# Nanobody substitutions against an ArsR family regulator

The target is an ArsR family transcriptional regulator from unclassified Aquabacterium.

Target sequence: MNVSASVAKIVGVLSCYLRQNPLASDTLVGIAQWWLKSDEVSLVDLAHALKQMEQAGVIEASNAADGQVRYRRTGLNAKVDEALDRFIADS

Starting nanobody: EVQLQESGGGLVQAGGSLRLSCAASGSISSYDTLGWYRQAPGKQREVVAVIYSDGDTDYVDSVKGRFTISRDNAKNTVYLQMNSLKPEDTAVYYCNVATFRGGPHEEWGKGTLVTVSS

The predicted pose of the binder on its target:
Amino acid sequence: MNVSASVAKIVGVLSCYLRQNPLASDTLVGIAQWWLKSDEVSLVDLAHALKQMEQAGVIEASNAADGQVRYRRTGLNAKVDEALDRFIADS
Amino acid sequence: EVQLQESGGGLVQAGGSLRLSCAASGSISSYDTLGWYRQAPGKQREVVAVIYSDGDTDYVDSVKGRFTISRDNAKNTVYLQMNSLKPEDTAVYYCNVATFRGGPHEEWGKGTLVTVSS
């Protein structure tokens, strides 16, 4: 499906970003702006990509000190690294 | 712009301990993450430990149970307590602070060398 292909590309880009920036943490809008570096990405597709990555156990939502929800990788371990690498390969 | 300076590195025998300090020239309380990275000779720099703004910490697998990251906001200092050191922990250790307000902004220390002899 075209939506699934677009979401798979977003998952790949996010996964590559998290491999290069393992401490990165940002809001949905911040991810669109800074991780994807695109003002044209569909926020609906990004939300689906984040949900897919949460369901896979590689991204988690957290509450920042400013009260906003931020997303970050779930751990700094090899299991998360491997899952991110598989997303990159499949994208 | 905060400047970071690491200290506490040196030569230590396997099984020993070291405590690294990272002194900041200004407040660290407003950063979203505080962390330690390391770079071994001939290898890419890797994350070692992080404190998130919500107070959670995390560690790379190879150091879990041996290393502890902590902070002292009054002294603008981040620490890495390294116990049960192994030769494979030999690296230059860098501290890092980052914020995401207005886009990602991070500052790096200059690094401190840790050598663990067998």

All structures and outcomes here are computed predictions, and none has been checked by experiment.

## Step 1: Y59H+G103F

Binder Y59 in CDR2 grazes target L76, and G103 in CDR3 grazes target W34. Does Y59H+G103F strengthen the binder's hold?

Result: No, predicted binding gets weaker, and the starting design remains the incumbent, the best so far. The variant has no reliable placement, so contacts cannot explain the loss.

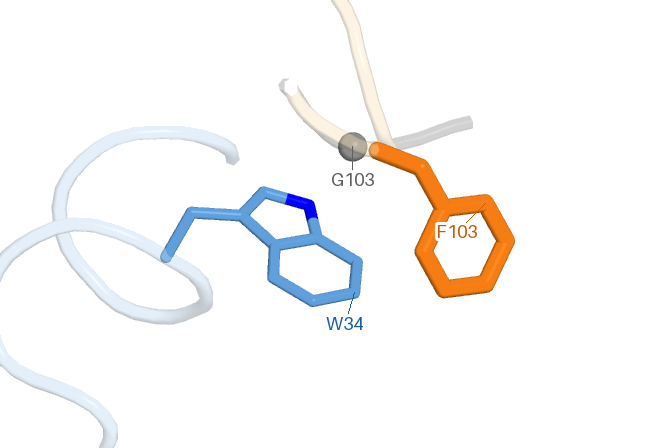
G103F beside target W34, with the old side chain gray, the new one orange and the target blue. Throughout, dashed lines are the polar contacts of just the one model drawn; only those that persist from model to model count as bonds in the text.

## Step 2: Y52E+S53M+P104Y

In CDR2, Y52 rests against target R72 and S53 has no lasting contact. P104 in CDR3 lies against target W34. Can I order Y52E+S53M+P104Y without worrying about losing binding?

Result: No, binding likely drops sharply, and the incumbent stays. No dependable complex is predicted. Losing the ring against target R72 may matter, but the substitutions cannot be judged separately.

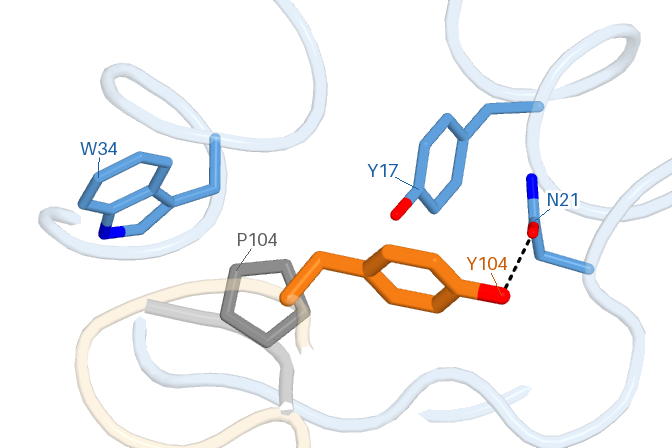
P104Y with target Y17, N21 and W34.

## Step 3: Y52F+D54I+F100Y

Target R72 packs against binder Y52 and forms a salt bridge with D54, also in CDR2. F100 in CDR3 covers target A24, S25 and D26. How does Y52F+D54I+F100Y bind compared with the incumbent?

Result: It is predicted to bind about equally and is not kept. F52 still meets target R72, while I54 loses the salt bridge and only brushes target N63 and A64. Y100 lies along target L23 to S25 and hydrogen-bonds to the L23 backbone. Gains and losses may cancel.

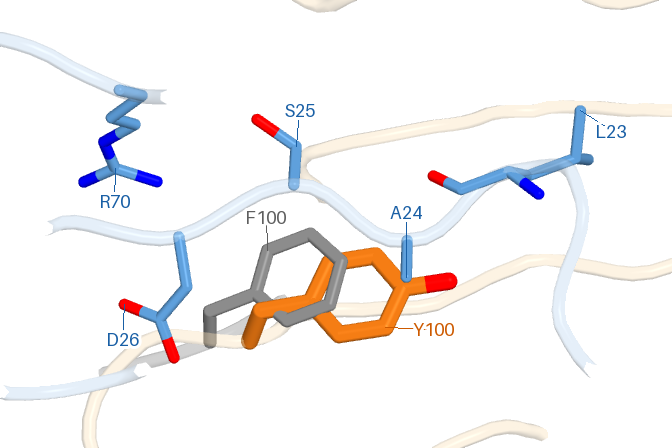
F100Y with target L23, A24, S25, D26 and R70.

## Step 4: D58W+G102D

D58 in CDR2 sits against target L76 and hydrogen-bonds to its backbone. G102 in CDR3 skims target W34. Does D58W+G102D tighten binding?

Result: No, modelled binding becomes much weaker, so the incumbent stands. The variant cannot be placed with confidence. A bulky indole or the loss of a flexible glycine could be responsible.

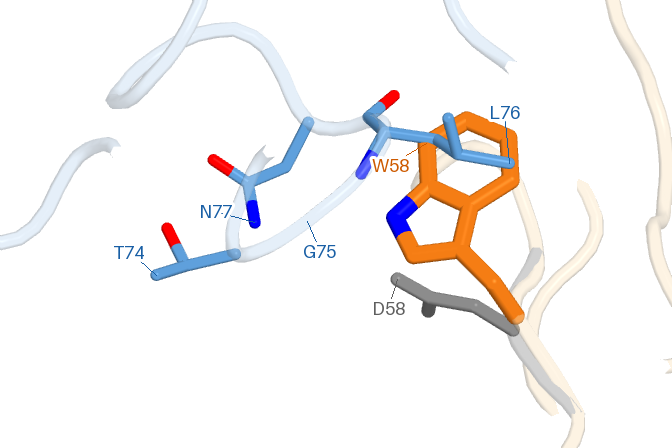
D58W, laid onto the earlier design's pose, with target T74, G75, L76 and N77.

## Step 5: T33S+A98G

T33 in CDR1 only brushes target L23, and A98 in CDR3 has no stable contact. Can I order T33S+A98G without risking binding?

Result: Yes, binding is expected to improve greatly, and this becomes the incumbent. S33 packs against target L23 and hydrogen-bonds to its backbone, while G98 grazes the same residue.

Binder D32, V50 and F100 gain contact with target R70, L76 and W34, respectively. Binder V47 leaves target L23, F100 leaves target A24, and D58 loses its hydrogen bond. Each substitution removes a methyl group, which may let the target loop settle closer, though neither can be credited alone.

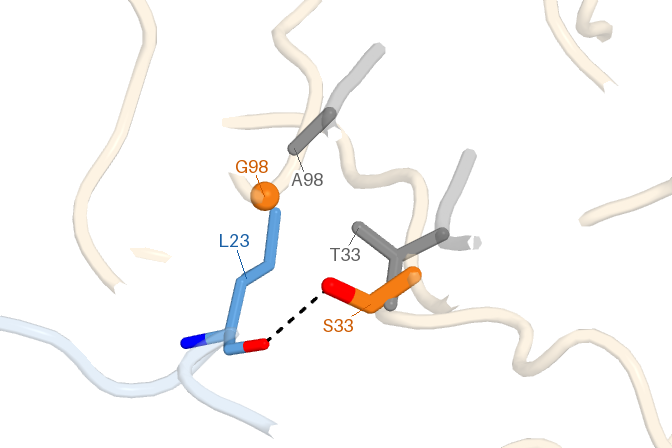
T33S+A98G with target L23.

## Step 6: G35E+G102P

G35 in CDR1 lightly touches target L23, and binder G102 now shares a backbone hydrogen bond with target A24. How does G35E+G102P compare with the incumbent?

Result: It binds more weakly in the model and is set aside. E35 packs against target L23 and P102 against target A24, but binder S33 loses its hold on L23. Proline has no backbone NH to donate, and glutamate puts a charge beside a hydrophobic side chain, so either could hurt.

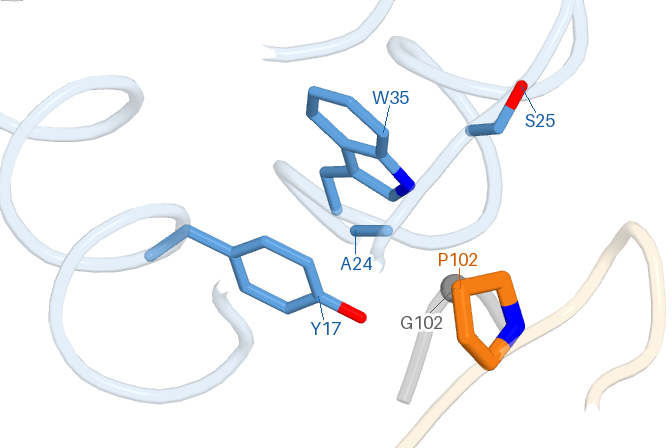
G102P with target Y17, A24, S25 and W35.

## Step 7: Y52P+S53N+V97Q

Binder Y52 leans on target R72, S53 skims target A64 and A65, and V97 in CDR3 skims target L23. Does Y52P+S53N+V97Q strengthen binding?

Result: No, predicted binding is far weaker, and the incumbent remains. The binder shifts: P52 hardly reaches target R72, N53 and Q97 make no lasting contact, and S33 releases target L23. A new salt bridge from binder R101 to target D26 apparently cannot compensate.

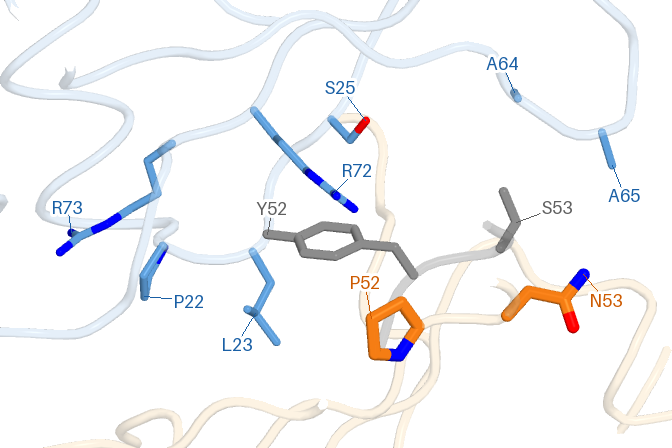
Y52P+S53N with target residues including L23, A64, A65 and R72.

## Step 8: S33R

Binder S33 holds target L23 through packing and a hydrogen bond to its backbone. Can I order S33R and expect to keep binding?

Result: No, a large drop is predicted, so serine stays. R33 preserves both interactions, but binder V50, F100 and R101 lose contacts with target L76, W34 and Y17, respectively. Although other contacts form, the long, charged side chain probably disturbs the surrounding fit.

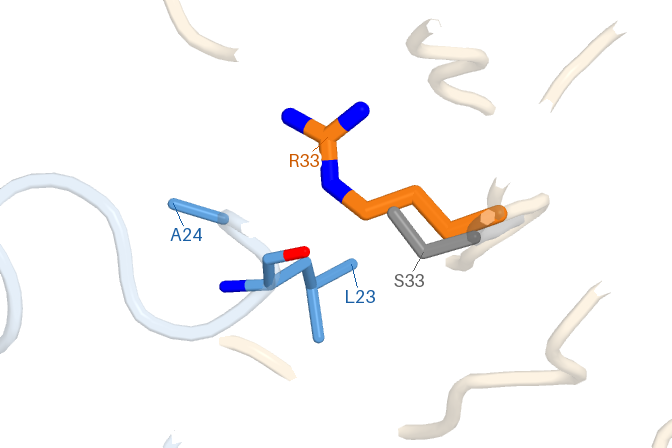
S33R with target L23 and A24.

## Step 9: Y52L

Binder Y52 lies against target R72. How does Y52L bind relative to the incumbent?

Result: Its computed binding is far weaker, and tyrosine is retained. L52 still packs against target R72, yet binder S33 loses its grip on target L23. A flat aromatic ring may suit arginine's guanidinium group better than branched leucine does, which also fits the tolerance of F52 in step 3.

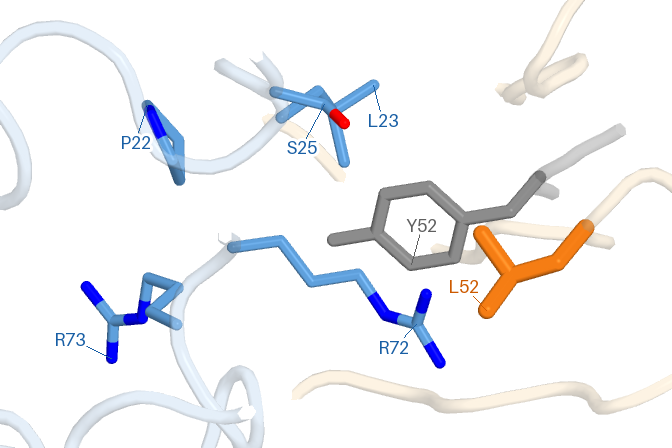
Y52L with target P22, L23, S25, R72 and R73.

## Step 10: S33L+Y52S

Binder S33 hydrogen-bonds to the backbone of target L23, and Y52 rests on target R72. Does S33L+Y52S improve the hold?

Result: No, predicted binding falls steeply, leaving the incumbent in place. No trustworthy arrangement emerges, though steps 8 and 9 suggest that both positions are sensitive.

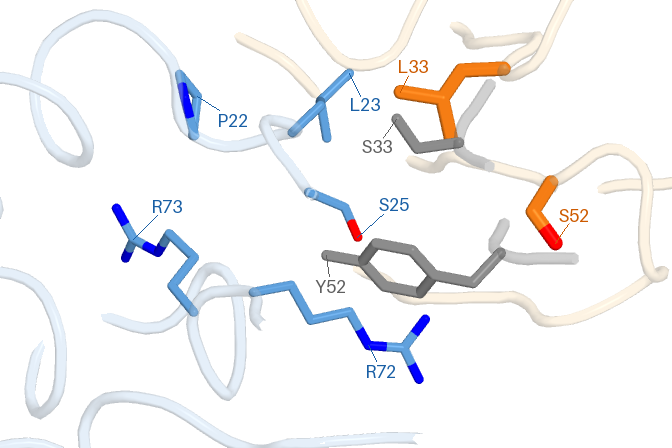
S33L+Y52S with target P22, L23, S25, R72 and R73.

## Step 11: F100H

F100 in CDR3 packs against target W34. Can I order F100H without fear of losing binding?

Result: Yes, binding is predicted to improve, making this the incumbent. H100 keeps the contact with target W34, and binder S53 now presses against target A65. A smaller, more polar ring may better suit a site near target D26 and R70.

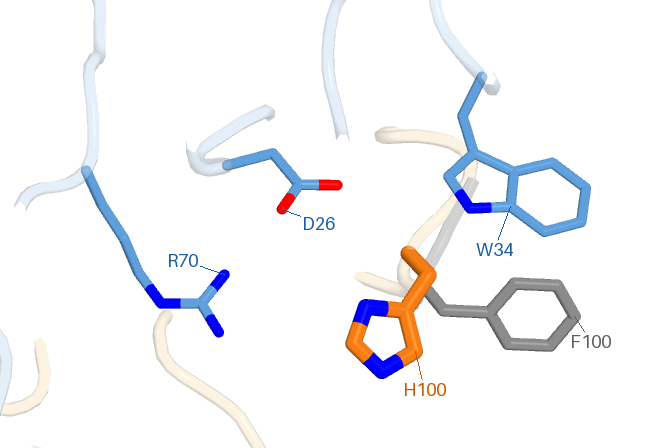
F100H with target D26, W34 and R70.

## Step 12: S29A+D58R+R101P

S29 in CDR1 has no lasting contact, and binder D58 rests on target G75 and L76. R101 in CDR3 meets target W34 and makes a backbone hydrogen bond to target Y17. How does S29A+D58R+R101P compare with the incumbent?

Result: It is predicted to bind more tightly and takes over as incumbent. R58 keeps the packing, forms a salt bridge with target E60 and hydrogen-bonds to the backbone of target T74, despite approaching the like charge of target R72.

Binder A29 and P101 have no stable contacts, and S33 loses its packing against target L23. However, G98 gains a backbone hydrogen bond with target S25, and framework Y37 reaches target P22. The salt bridge is a plausible contributor, but its effect is not isolated.

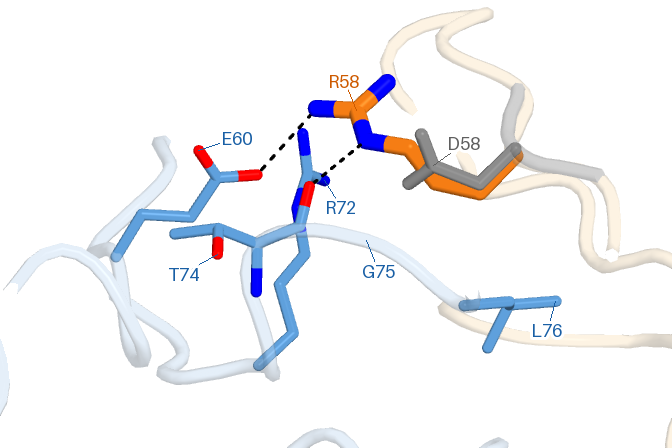
D58R with target E60, R72, T74, G75 and L76.

## Step 13: R58Y+V97L+H100N

Binder R58 engages target E60 and T74 to L76, V97 grazes target L23, and H100 now lacks a steady partner. Does R58Y+V97L+H100N strengthen binding?

Result: No, modelled binding is much weaker, and the variant is dropped. Its placement is uncertain. Tyrosine cannot form the salt bridge with target E60, which may account for part of the loss.

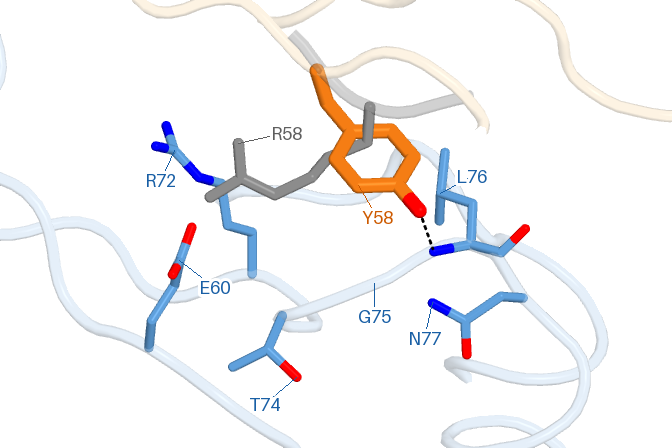
R58Y with target residues including E60, R72, T74 and L76.

## Step 14: Y59W

Binder Y59 only skims target L76 and N77. Can I order Y59W without sacrificing binding?

Result: Yes, binding is expected to hold steady, though the incumbent stays. W59 touches the same residues just as lightly, so the larger ring seems to add little.

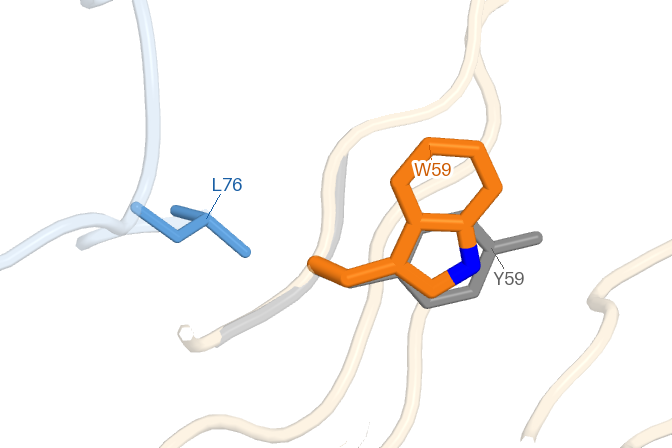
Y59W with target L76.

## Step 15: T99S

T99 in CDR3 brushes target S25 and R70. How does T99S bind compared with the incumbent?

Result: Predicted binding is about the same, and threonine is retained. S99 sits more firmly against target S25, apparently with little net benefit.

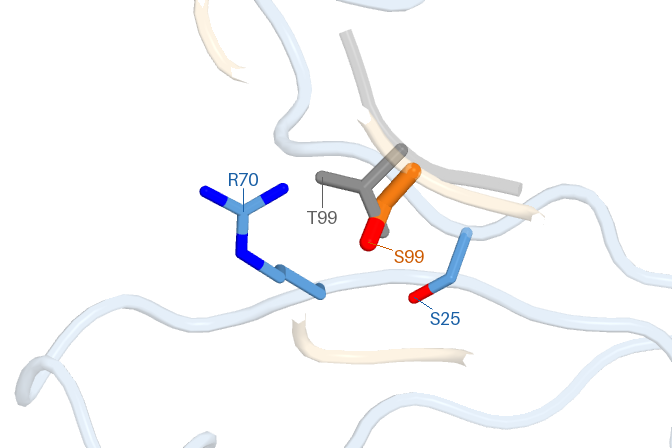
T99S with target S25 and R70.

## Step 16: Y52Q+V97K+T99V

Binder Y52 packs against target R72, V97 grazes target L23, and T99 grazes target S25 and R70. Does Y52Q+V97K+T99V give a stronger hold?

Result: No, computed binding weakens greatly, and the incumbent stands. Q52 and K97 keep their predecessors' contacts, V99 has no steady partner, and binder G98 loses its hydrogen bond with target S25. That loss and the missing aromatic ring may both contribute.

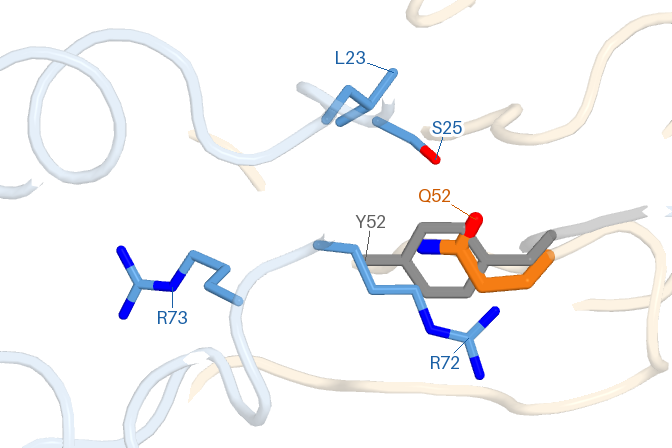
Y52Q with target L23, S25, R72 and R73.

## S29A+T33S+D58R+A98G+F100H+R101P

The best design carries the substitutions from steps 5, 11 and 12. It is predicted to bind far better than the start, with a confidently modelled interface.

Final nanobody: EVQLQESGGGLVQAGGSLRLSCAASGSIASYDSLGWYRQAPGKQREVVAVIYSDGDTRYVDSVKGRFTISRDNAKNTVYLQMNSLKPEDTAVYYCNVGTHPGGPHEEWGKGTLVTVSS

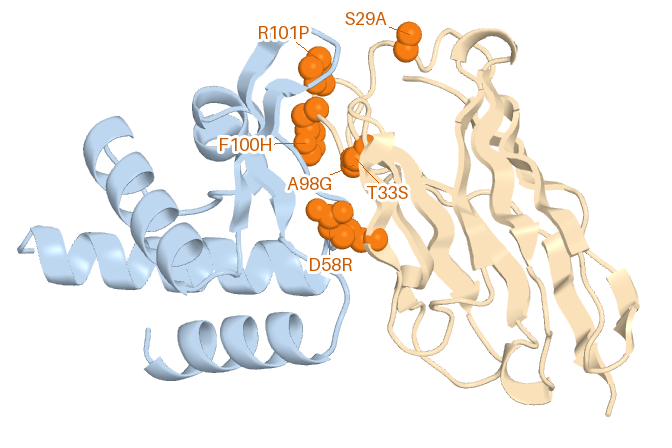
The final complex, with the target pale blue, the binder pale orange and side chains that differ from the start as orange spheres.

## What this target wants from a binder

Along the target's P22 to S25 loop, the predictions favor small residues that hydrogen-bond to the backbone, namely binder S33 and G98, which arrive together. Binder D32 adds a hydrogen bond to target S25, while Y37, V47 and V50 supply a hydrophobic surface for target P22, L23 and L76.

At target R72, they favor an aromatic residue at binder position 52, accompanied by salt bridges from D54 and D56, although D54 is replaceable in one combination. Arginine at binder position 58 reaches target E60 and T74, and framework D61 holds target N77 and A78. Histidine is preferred to phenylalanine at binder position 100, though it has no steady contact in the final complex.

The predictions argue most directly against arginine at binder position 33 and leucine at 52. Other nonaromatic residues at 52, leucine at 33 and aromatic residues at 58 also look best avoided, though they appear only alongside other substitutions.